# Side-chain preferences of a minibinder against a Paenibacillus HEAT repeat protein

The binder covers a largely helical surface near the N-terminus of the target, a HEAT repeat domain-containing protein from Paenibacillus. Leucines, a valine and a tyrosine form a nonpolar patch there, bordered mainly by acidic residues.

Target sequence: MEDTIALLLQLAQQSSEEDLLRIEALKVIGLYADQSQQPTIMRGIRELLSKPDEDDDVRNAALQTLAWMPCSEAELRLALDIICSDTYILVKGAAFALLRANKAHPFAQHALKQLLQHEEFGASAQRELST

Starting minibinder of 94 residues: DDDDDDDKREAAAELVRRLEILPIKALKAVASDPGSSEEEISAFFPELTDRVLRLLFFYFRRRFGDDDDVVAFLDGVRRFFRRLFRYFRRLRRR

This is the structural model for those sequences.
Amino acid sequence: MEDTIALLLQLAQQSSEEDLLRIEALKVIGLYADQSQQPTIMRGIRELLSKPDEDDDVRNAALQTLAWMPCSEAELRLALDIICSDTYILVKGAAFALLRANKAHPFAQHALKQLLQHEEFGASAQRELST
Amino acid sequence: DDDDDDDKREAAAELVRRLEILPIKALKAVASDPGSSEEEISAFFPELTDRVLRLLFFYFRRRFGDDDDVVAFLDGVRRFFRRLFRYFRRLRRR
């Protein structure tokens, strides 16, 4: 069978499971996963975050898990899309924190500059660009 | 109905076996890294095992309901994790 991370990702992605179980699976992934498994984890979380009508608390936990990993442009573009969407403010905040955790990345710099005019995150984006 | 319950029990037992491996692998990785401190190990292991136990609790509750047998089983798993942690700490001190 697949390794334990694959099982945890399957549980986190299973919409028929309780949200609390899915959140704990994401938190275990964040605590345990070693560097070699990060691409698989990031792909699985991108798939989870791309689902329409996903629970906001699960989305929040998924974004918090990604924040512990060096993200590529794919994850950072998704975070920007979330911030610019019409979604729950705490999920947008988690997506902004992902940009902040990766602000050395060229795309994160681009996204922060784009957010300078954003009503909710403009001041925060300016702060991150100045540091 | 009875066939579904047996499938659920087999899936739950497999989940426990797969998840019990995580604290063992984590302790081995940390114990093998000479840069790891006793403080880091002592903080990391309880949080990992607590998250695993909560995951198992939610999984079992959904499939088998809320009862004392689930709690007793998880207490057994928790005691196993504690014995495992003490064992690795003793090895590290030697």

In the starting design, helix 1 of the binder lies against target E2, T4, L7, L8 and Y32. Helix 2 follows the target helix that runs from L20 to L31 and reaches the loop carrying E17 and E18. All structures and effects are computed rather than measured, each effect coming from a comparison of predicted interfaces. Every mutant is built on the best design so far, called the reference, and is judged against it. Replacements always refer to binder positions.

## The polar rim and helix 2

Binder R18 hydrogen-bonds to the backbone of target E2 and D3 and rests against E2 and L7. For R18L, the predicted binding verdict is unfavorable. The mutant cannot be placed reliably on the target, so its contacts are unknown. A leucine side chain offers no hydrogen bonds, which probably suits the exposed start of the target chain poorly.

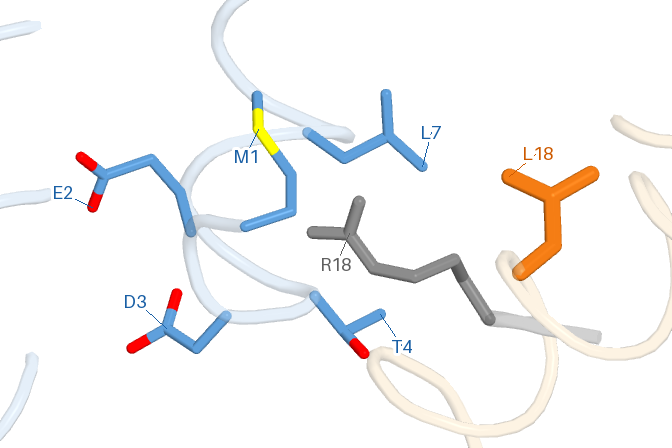
R18L near target E2, D3, T4 and L7, overlaid on the earlier design's pose, with the old side chain in gray, the new one in orange and target residues in blue. These views use one predicted model apiece and draw its polar contacts as dashes; the discussion ignores those that don't recur across predictions.

R61H replaces an arginine that forms a salt bridge with target E18. Set against the reference, the mutant comes out behind in predicted affinity. No dependable bound arrangement emerges, but histidine is shorter and mostly uncharged, making loss of the salt bridge a plausible cause.

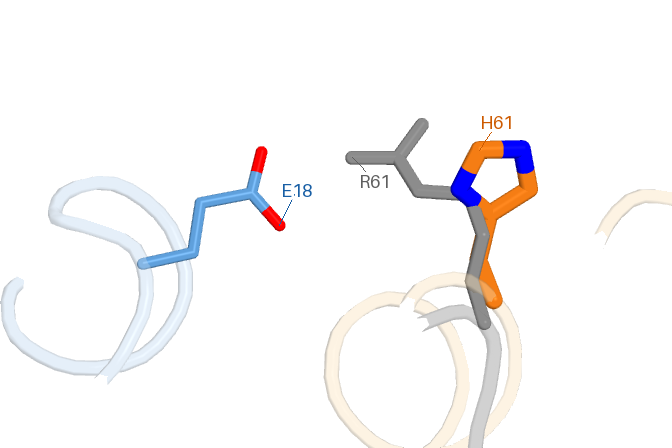
R61H beside target E18.

Binder I41, in helix 2, has no persistent contact with the target. Following I41V, computed affinity is maintained. Valine makes no lasting contact either, so the missing methyl group seems to matter little, and the reference keeps isoleucine.

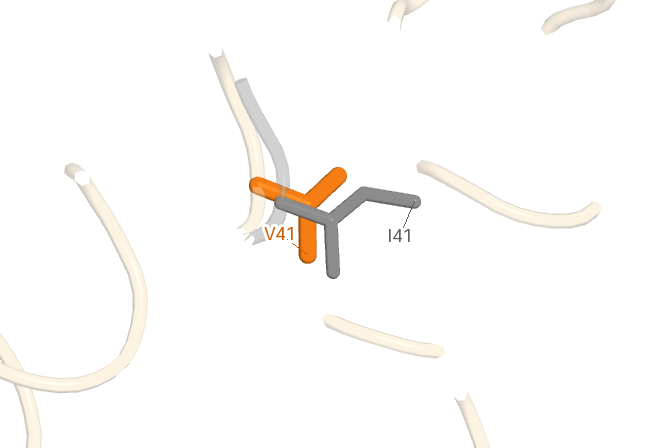
I41V, with no target residue near enough to be drawn.

R62P removes a side chain that hydrogen-bonds to the backbone of target S16. The modelled verdict on binding is unfavorable, and the mutant has no trustworthy position on the target. Beyond giving up that bond, proline lacks the amide hydrogen that a helix needs and may distort the end of helix 2.

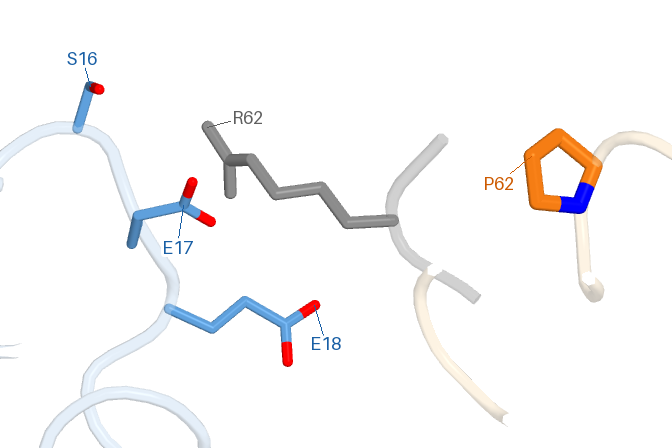
R62P overlaid on the earlier design's pose, near target S16, E17 and E18.

The next mutant is R51H/R62A/F85Y. Binder R51 forms a salt bridge with target E24 but lies against the like-charged K27, binder R62 bonds to the target S16 backbone, and F85 in helix 3 has no steady partner on the target. In predicted affinity the mutant comes out far ahead, and it becomes the reference with all three replacements.

Binder H51 hydrogen-bonds to target E24 and sits against K27 and L31, while A62 only grazes target E18 and Y85 still makes no lasting contact. Elsewhere, binder R18 loses its bond to target D3, and binder R54 its salt bridge with E24. Histidine may help by keeping a polar link to E24 without repelling K27, although the gain cannot be assigned to any one replacement.

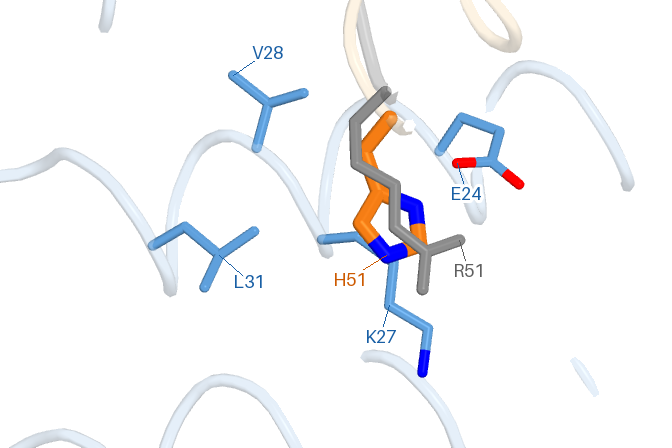
R51H among target E24, K27, V28 and L31.

## The nonpolar patch and its borders

Binder L55 nestles against target L21, E24 and A25. Following L55I, expected affinity decreases relative to the new reference. Isoleucine retains L21 and E24 but loses A25, and contacts shift elsewhere, with target Y32 meeting binder L48 in place of L22 and K25. Branching nearer the backbone probably fits this site less well and alters how the binder sits.

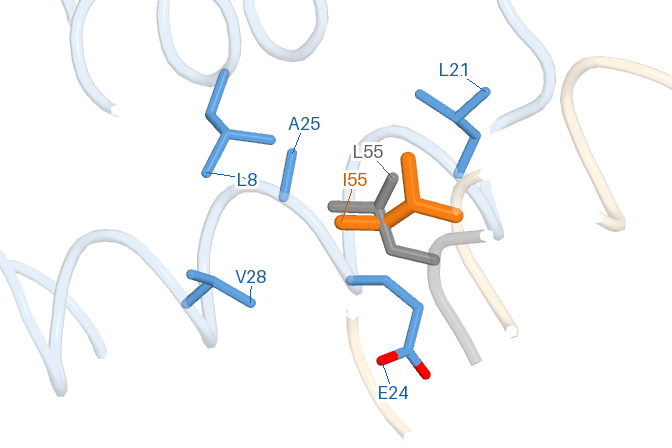
L55I with target L8, L21, E24, A25 and V28.

L22P changes a helix 1 leucine that touches target T4 and Y32. The predicted binding verdict is strongly unfavorable. No reliable complex is obtained, and proline likely both disturbs the helix and removes nonpolar bulk that spans two target helices.

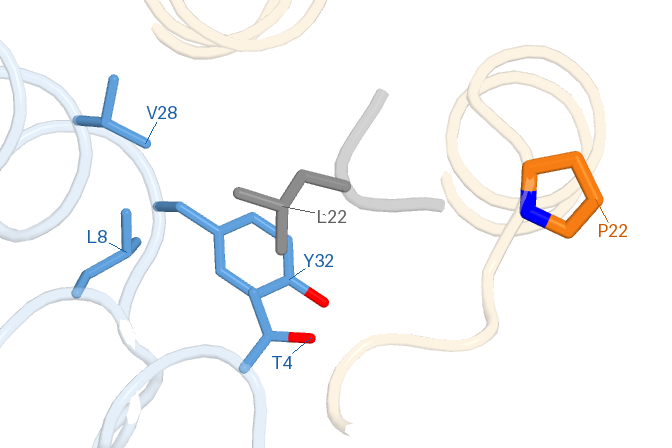
L22P overlaid on the earlier design's pose, with target T4, L8, V28 and Y32.

In the current reference, binder R18 touches target E2 and bonds to its backbone. The R18Q mutant comes out even in computed affinity and is not carried forward. Glutamine instead contacts target T4 and hydrogen-bonds to it. Taken with R18L, although that was tested on the starting design, this suggests that hydrogen bonding matters more here than positive charge.

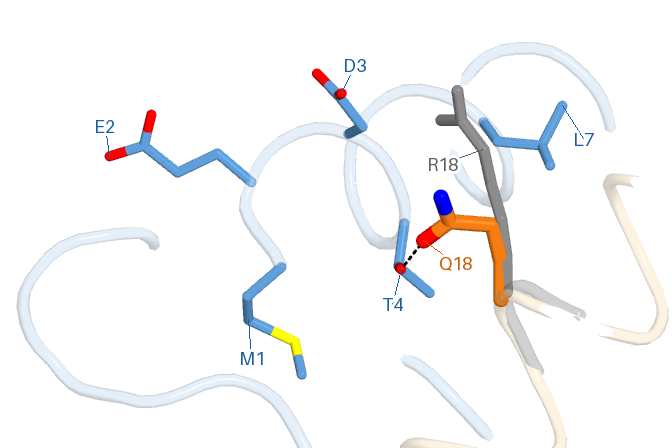
R18Q near target M1, E2, D3, T4 and L7.

Binder F58 covers target L20, L21 and E24. With F58W, modelled affinity is maintained, and the reference is unchanged. Tryptophan stays on both leucines but leaves E24, and binder R61 loses its salt bridge with target E18. The larger ring appears to be an adequate cover for the leucine pair, with no net advantage.

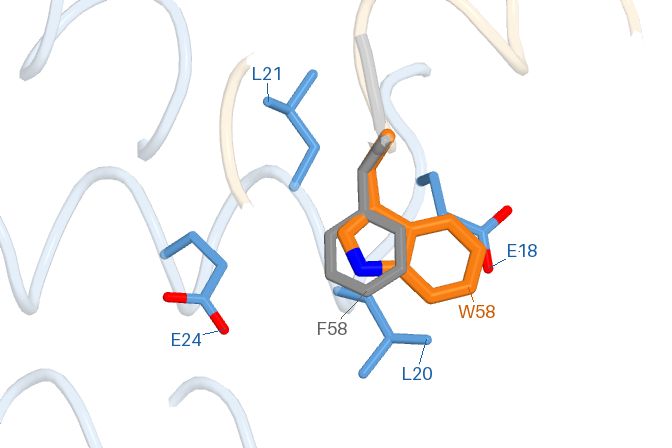
F58W with target E18, L20, L21 and E24.

F58T exchanges the same ring over target L20, L21 and E24 for a small polar side chain. Here the computed binding verdict is unfavorable. Threonine still reaches the leucines but not E24, while binder R18 loses its bond to target E2 and binder Y59 parts from target L11. Threonine probably buries less nonpolar surface, and it is also less suited to a helix.

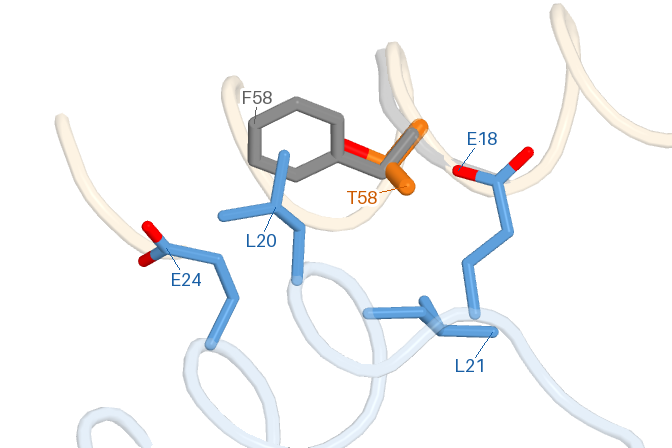
F58T with target E18, L20, L21 and E24.

L19M/V52Y/R54D alters a leucine that only brushes target T4 and L8, a valine seated on target V28, and an arginine lying along target E24. Its predicted affinity comes out far behind that of the reference. The bound geometry is uncertain, and the replacements cannot be judged separately. Tyrosine may be too large for the space at V28, and aspartate may repel E24.

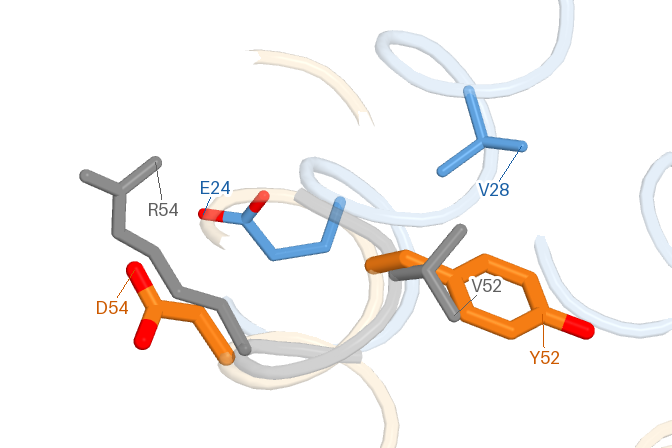
V52Y/R54D overlaid on the earlier design's pose, with target E24 and V28.

L22Y puts an aromatic ring in place of the leucine against target T4 and Y32. Expected affinity decreases sharply. Tyrosine nevertheless keeps both partners, touches target I5 and bonds to its backbone. Binder K25 also gains a salt bridge with target D34, and binder L48 reaches Y32. These contacts do not explain the loss, though the ring may be too bulky to let the helices settle well.

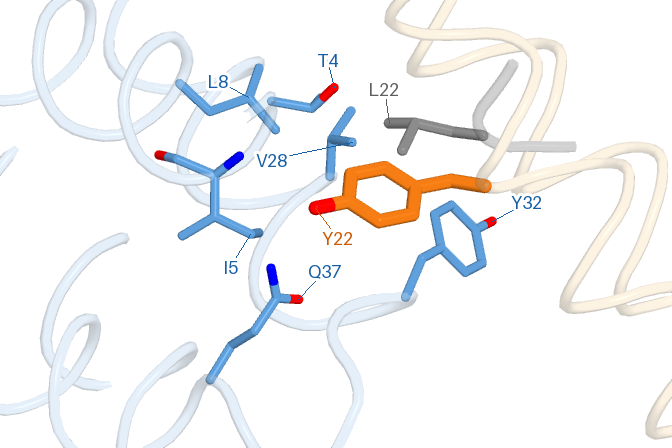
L22Y among target T4, I5, L8, V28, Y32 and Q37.

F58M substitutes a flexible nonpolar chain for the ring on target L20, L21 and E24. The predicted verdict on binding is unfavorable. Methionine keeps the same partners, while binder R18 meets target T4 and binder R54 regains its salt bridge with E24, so the contacts alone give no reason. Since tryptophan is tolerated and threonine and methionine fall short, the site seems to prefer a broad aromatic face.

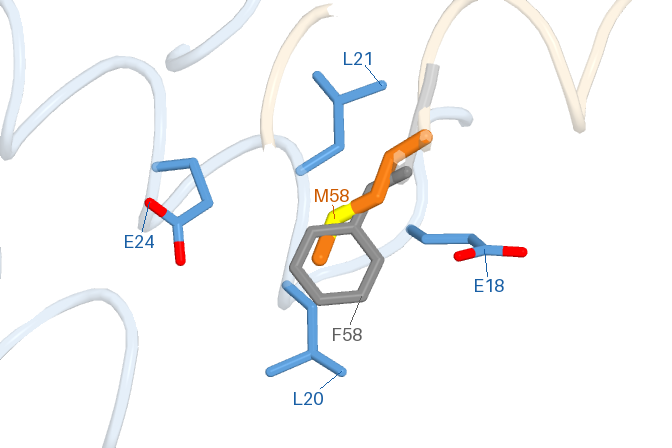
F58M with target E18, L20, L21 and E24.

## The surface around target L31 and Y32

Binder K25 leans on target Y32. Set against the reference, K25L comes out even in modelled affinity and is not retained. Leucine touches the same tyrosine, suggesting that lysine contributes mainly through its hydrocarbon stem.

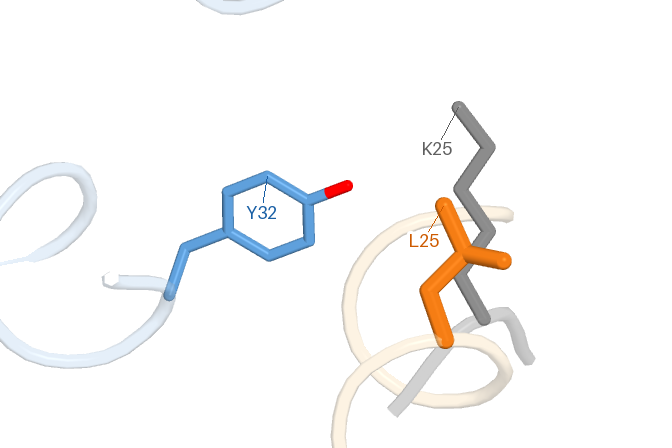
K25L beside target Y32.

Binder H51 hydrogen-bonds to target E24 and contacts K27 and L31. Following H51W, predicted affinity decreases greatly, and no convincing placement is found. The rigid, bulky indole probably cannot fit where a compact histidine or a flexible arginine can, and it may also lose the polar link to E24.

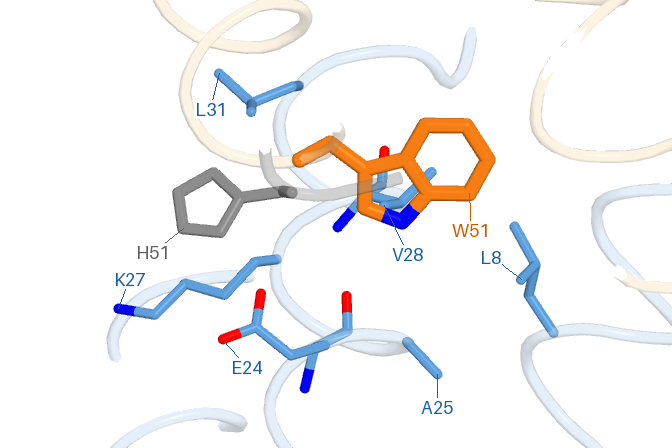
H51W overlaid on the earlier design's pose, near target E24, K27, V28 and L31.

A26I enlarges a residue that only just reaches target Y32. The computed binding verdict is neutral, so alanine stays. Isoleucine makes fuller contact with Y32, and binder L48 now meets target L31. The site apparently has room for more nonpolar bulk but gains little from it.

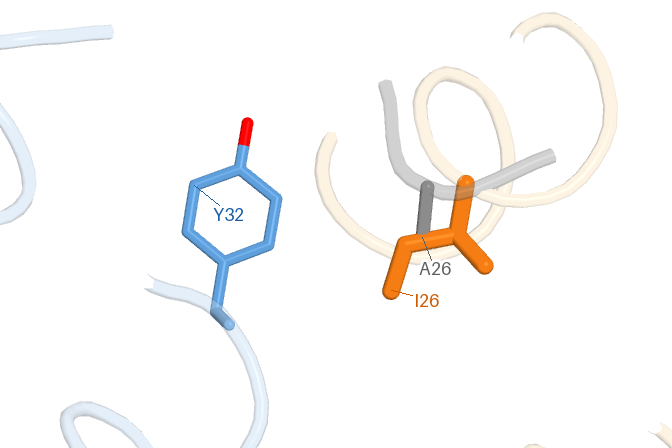
A26I beside target Y32.

Binder A29, a turn further along helix 1, makes no stable contact with the target. The A29R mutant comes out ahead in predicted affinity and becomes the reference. Arginine lies against target Y32 and hydrogen-bonds to its backbone. Its length probably lets it reach a free carbonyl at the end of the target helix, where the nearby D34 may also welcome a positive charge.

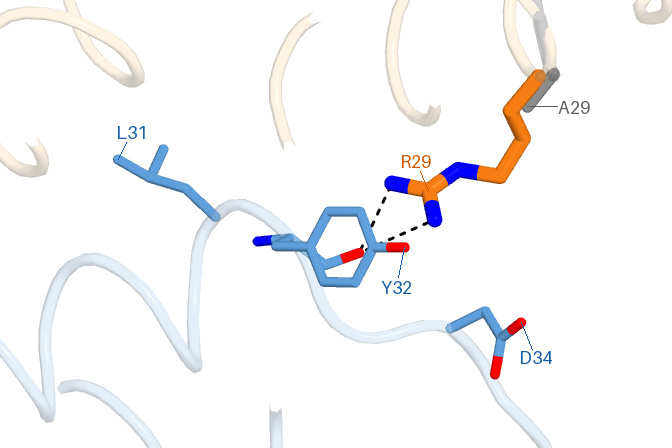
A29R with target L31, Y32 and D34.

## The binder loop beyond helix 2

Binder D67 sits in a loop and has no persistent contact with the target. Following D67R, computed affinity increases, and this mutant becomes the reference. Arginine has no steady partner either, so direct contacts do not account for the gain. Reversing a charge within a run of aspartates may ease repulsion from the acidic target or within the loop itself.

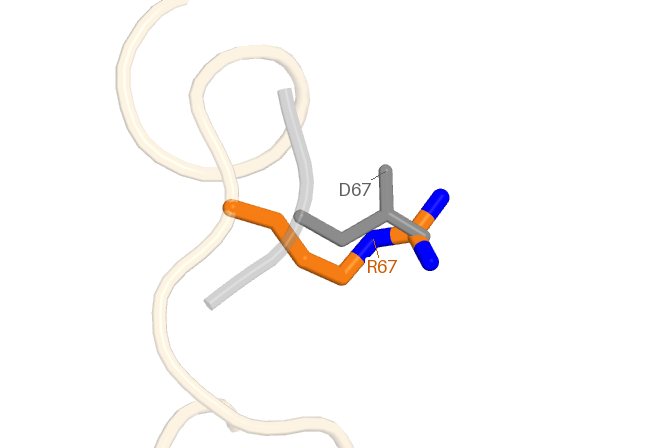
D67R, with no target residue near enough to be drawn.

## The interface as a whole

The best design overall carries A29R/R51H/R62A/D67R/F85Y. It is predicted to bind far better than the starting design, and its interface is modelled with confidence.

Final sequence: DDDDDDDKREAAAELVRRLEILPIKALKRVASDPGSSEEEISAFFPELTDHVLRLLFFYFRARFGDRDDVVAFLDGVRRFFRRLYRYFRRLRRR

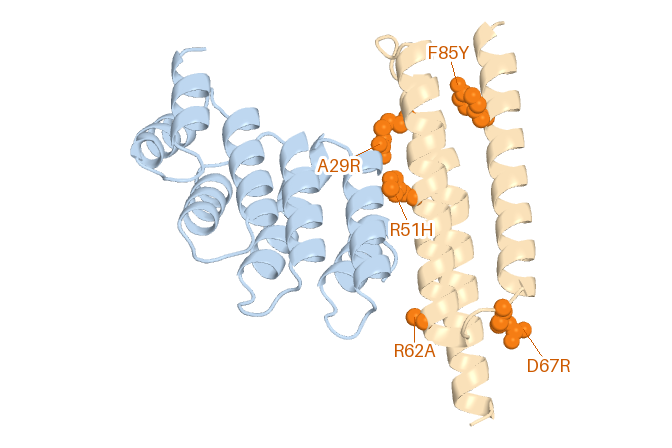
The final complex, with the target in pale blue, the binder in pale orange and side chains that differ from the start as orange spheres.

The predictions favor a closely fitted nonpolar center. On the binder, this means leucine at 22 against target T4 and Y32, leucine at 55 across target L21, E24, A25 and V28, and an aromatic ring at 58 over target L20 and L21. Valine at 52 facing target V28 and arginine at 54 facing target E24 appear worth keeping, although neither was replaced alone. At 51, the favored design has a compact histidine that bonds to target E24 beside K27, a replacement whose benefit is seen only together with R62A/F85Y.

Around that center, the predictions favor a hydrogen-bonding side chain at binder position 18, arginine at 61 for target E18, and arginine at 29 for the backbone of target Y32. Arginine is also preferred to aspartate at 67, without a direct contact, while positions 25, 26 and 41 tolerate the nonpolar replacements tried. The changes to avoid are proline in the contacting helices, bulky rings at 22 or 51, isoleucine at 55, leucine at 18 and loss of the ring at 58. Added contacts do not by themselves raise predicted affinity for this target, which seems to depend more on side chains of fitting shape in the center and polar or basic partners at the rim.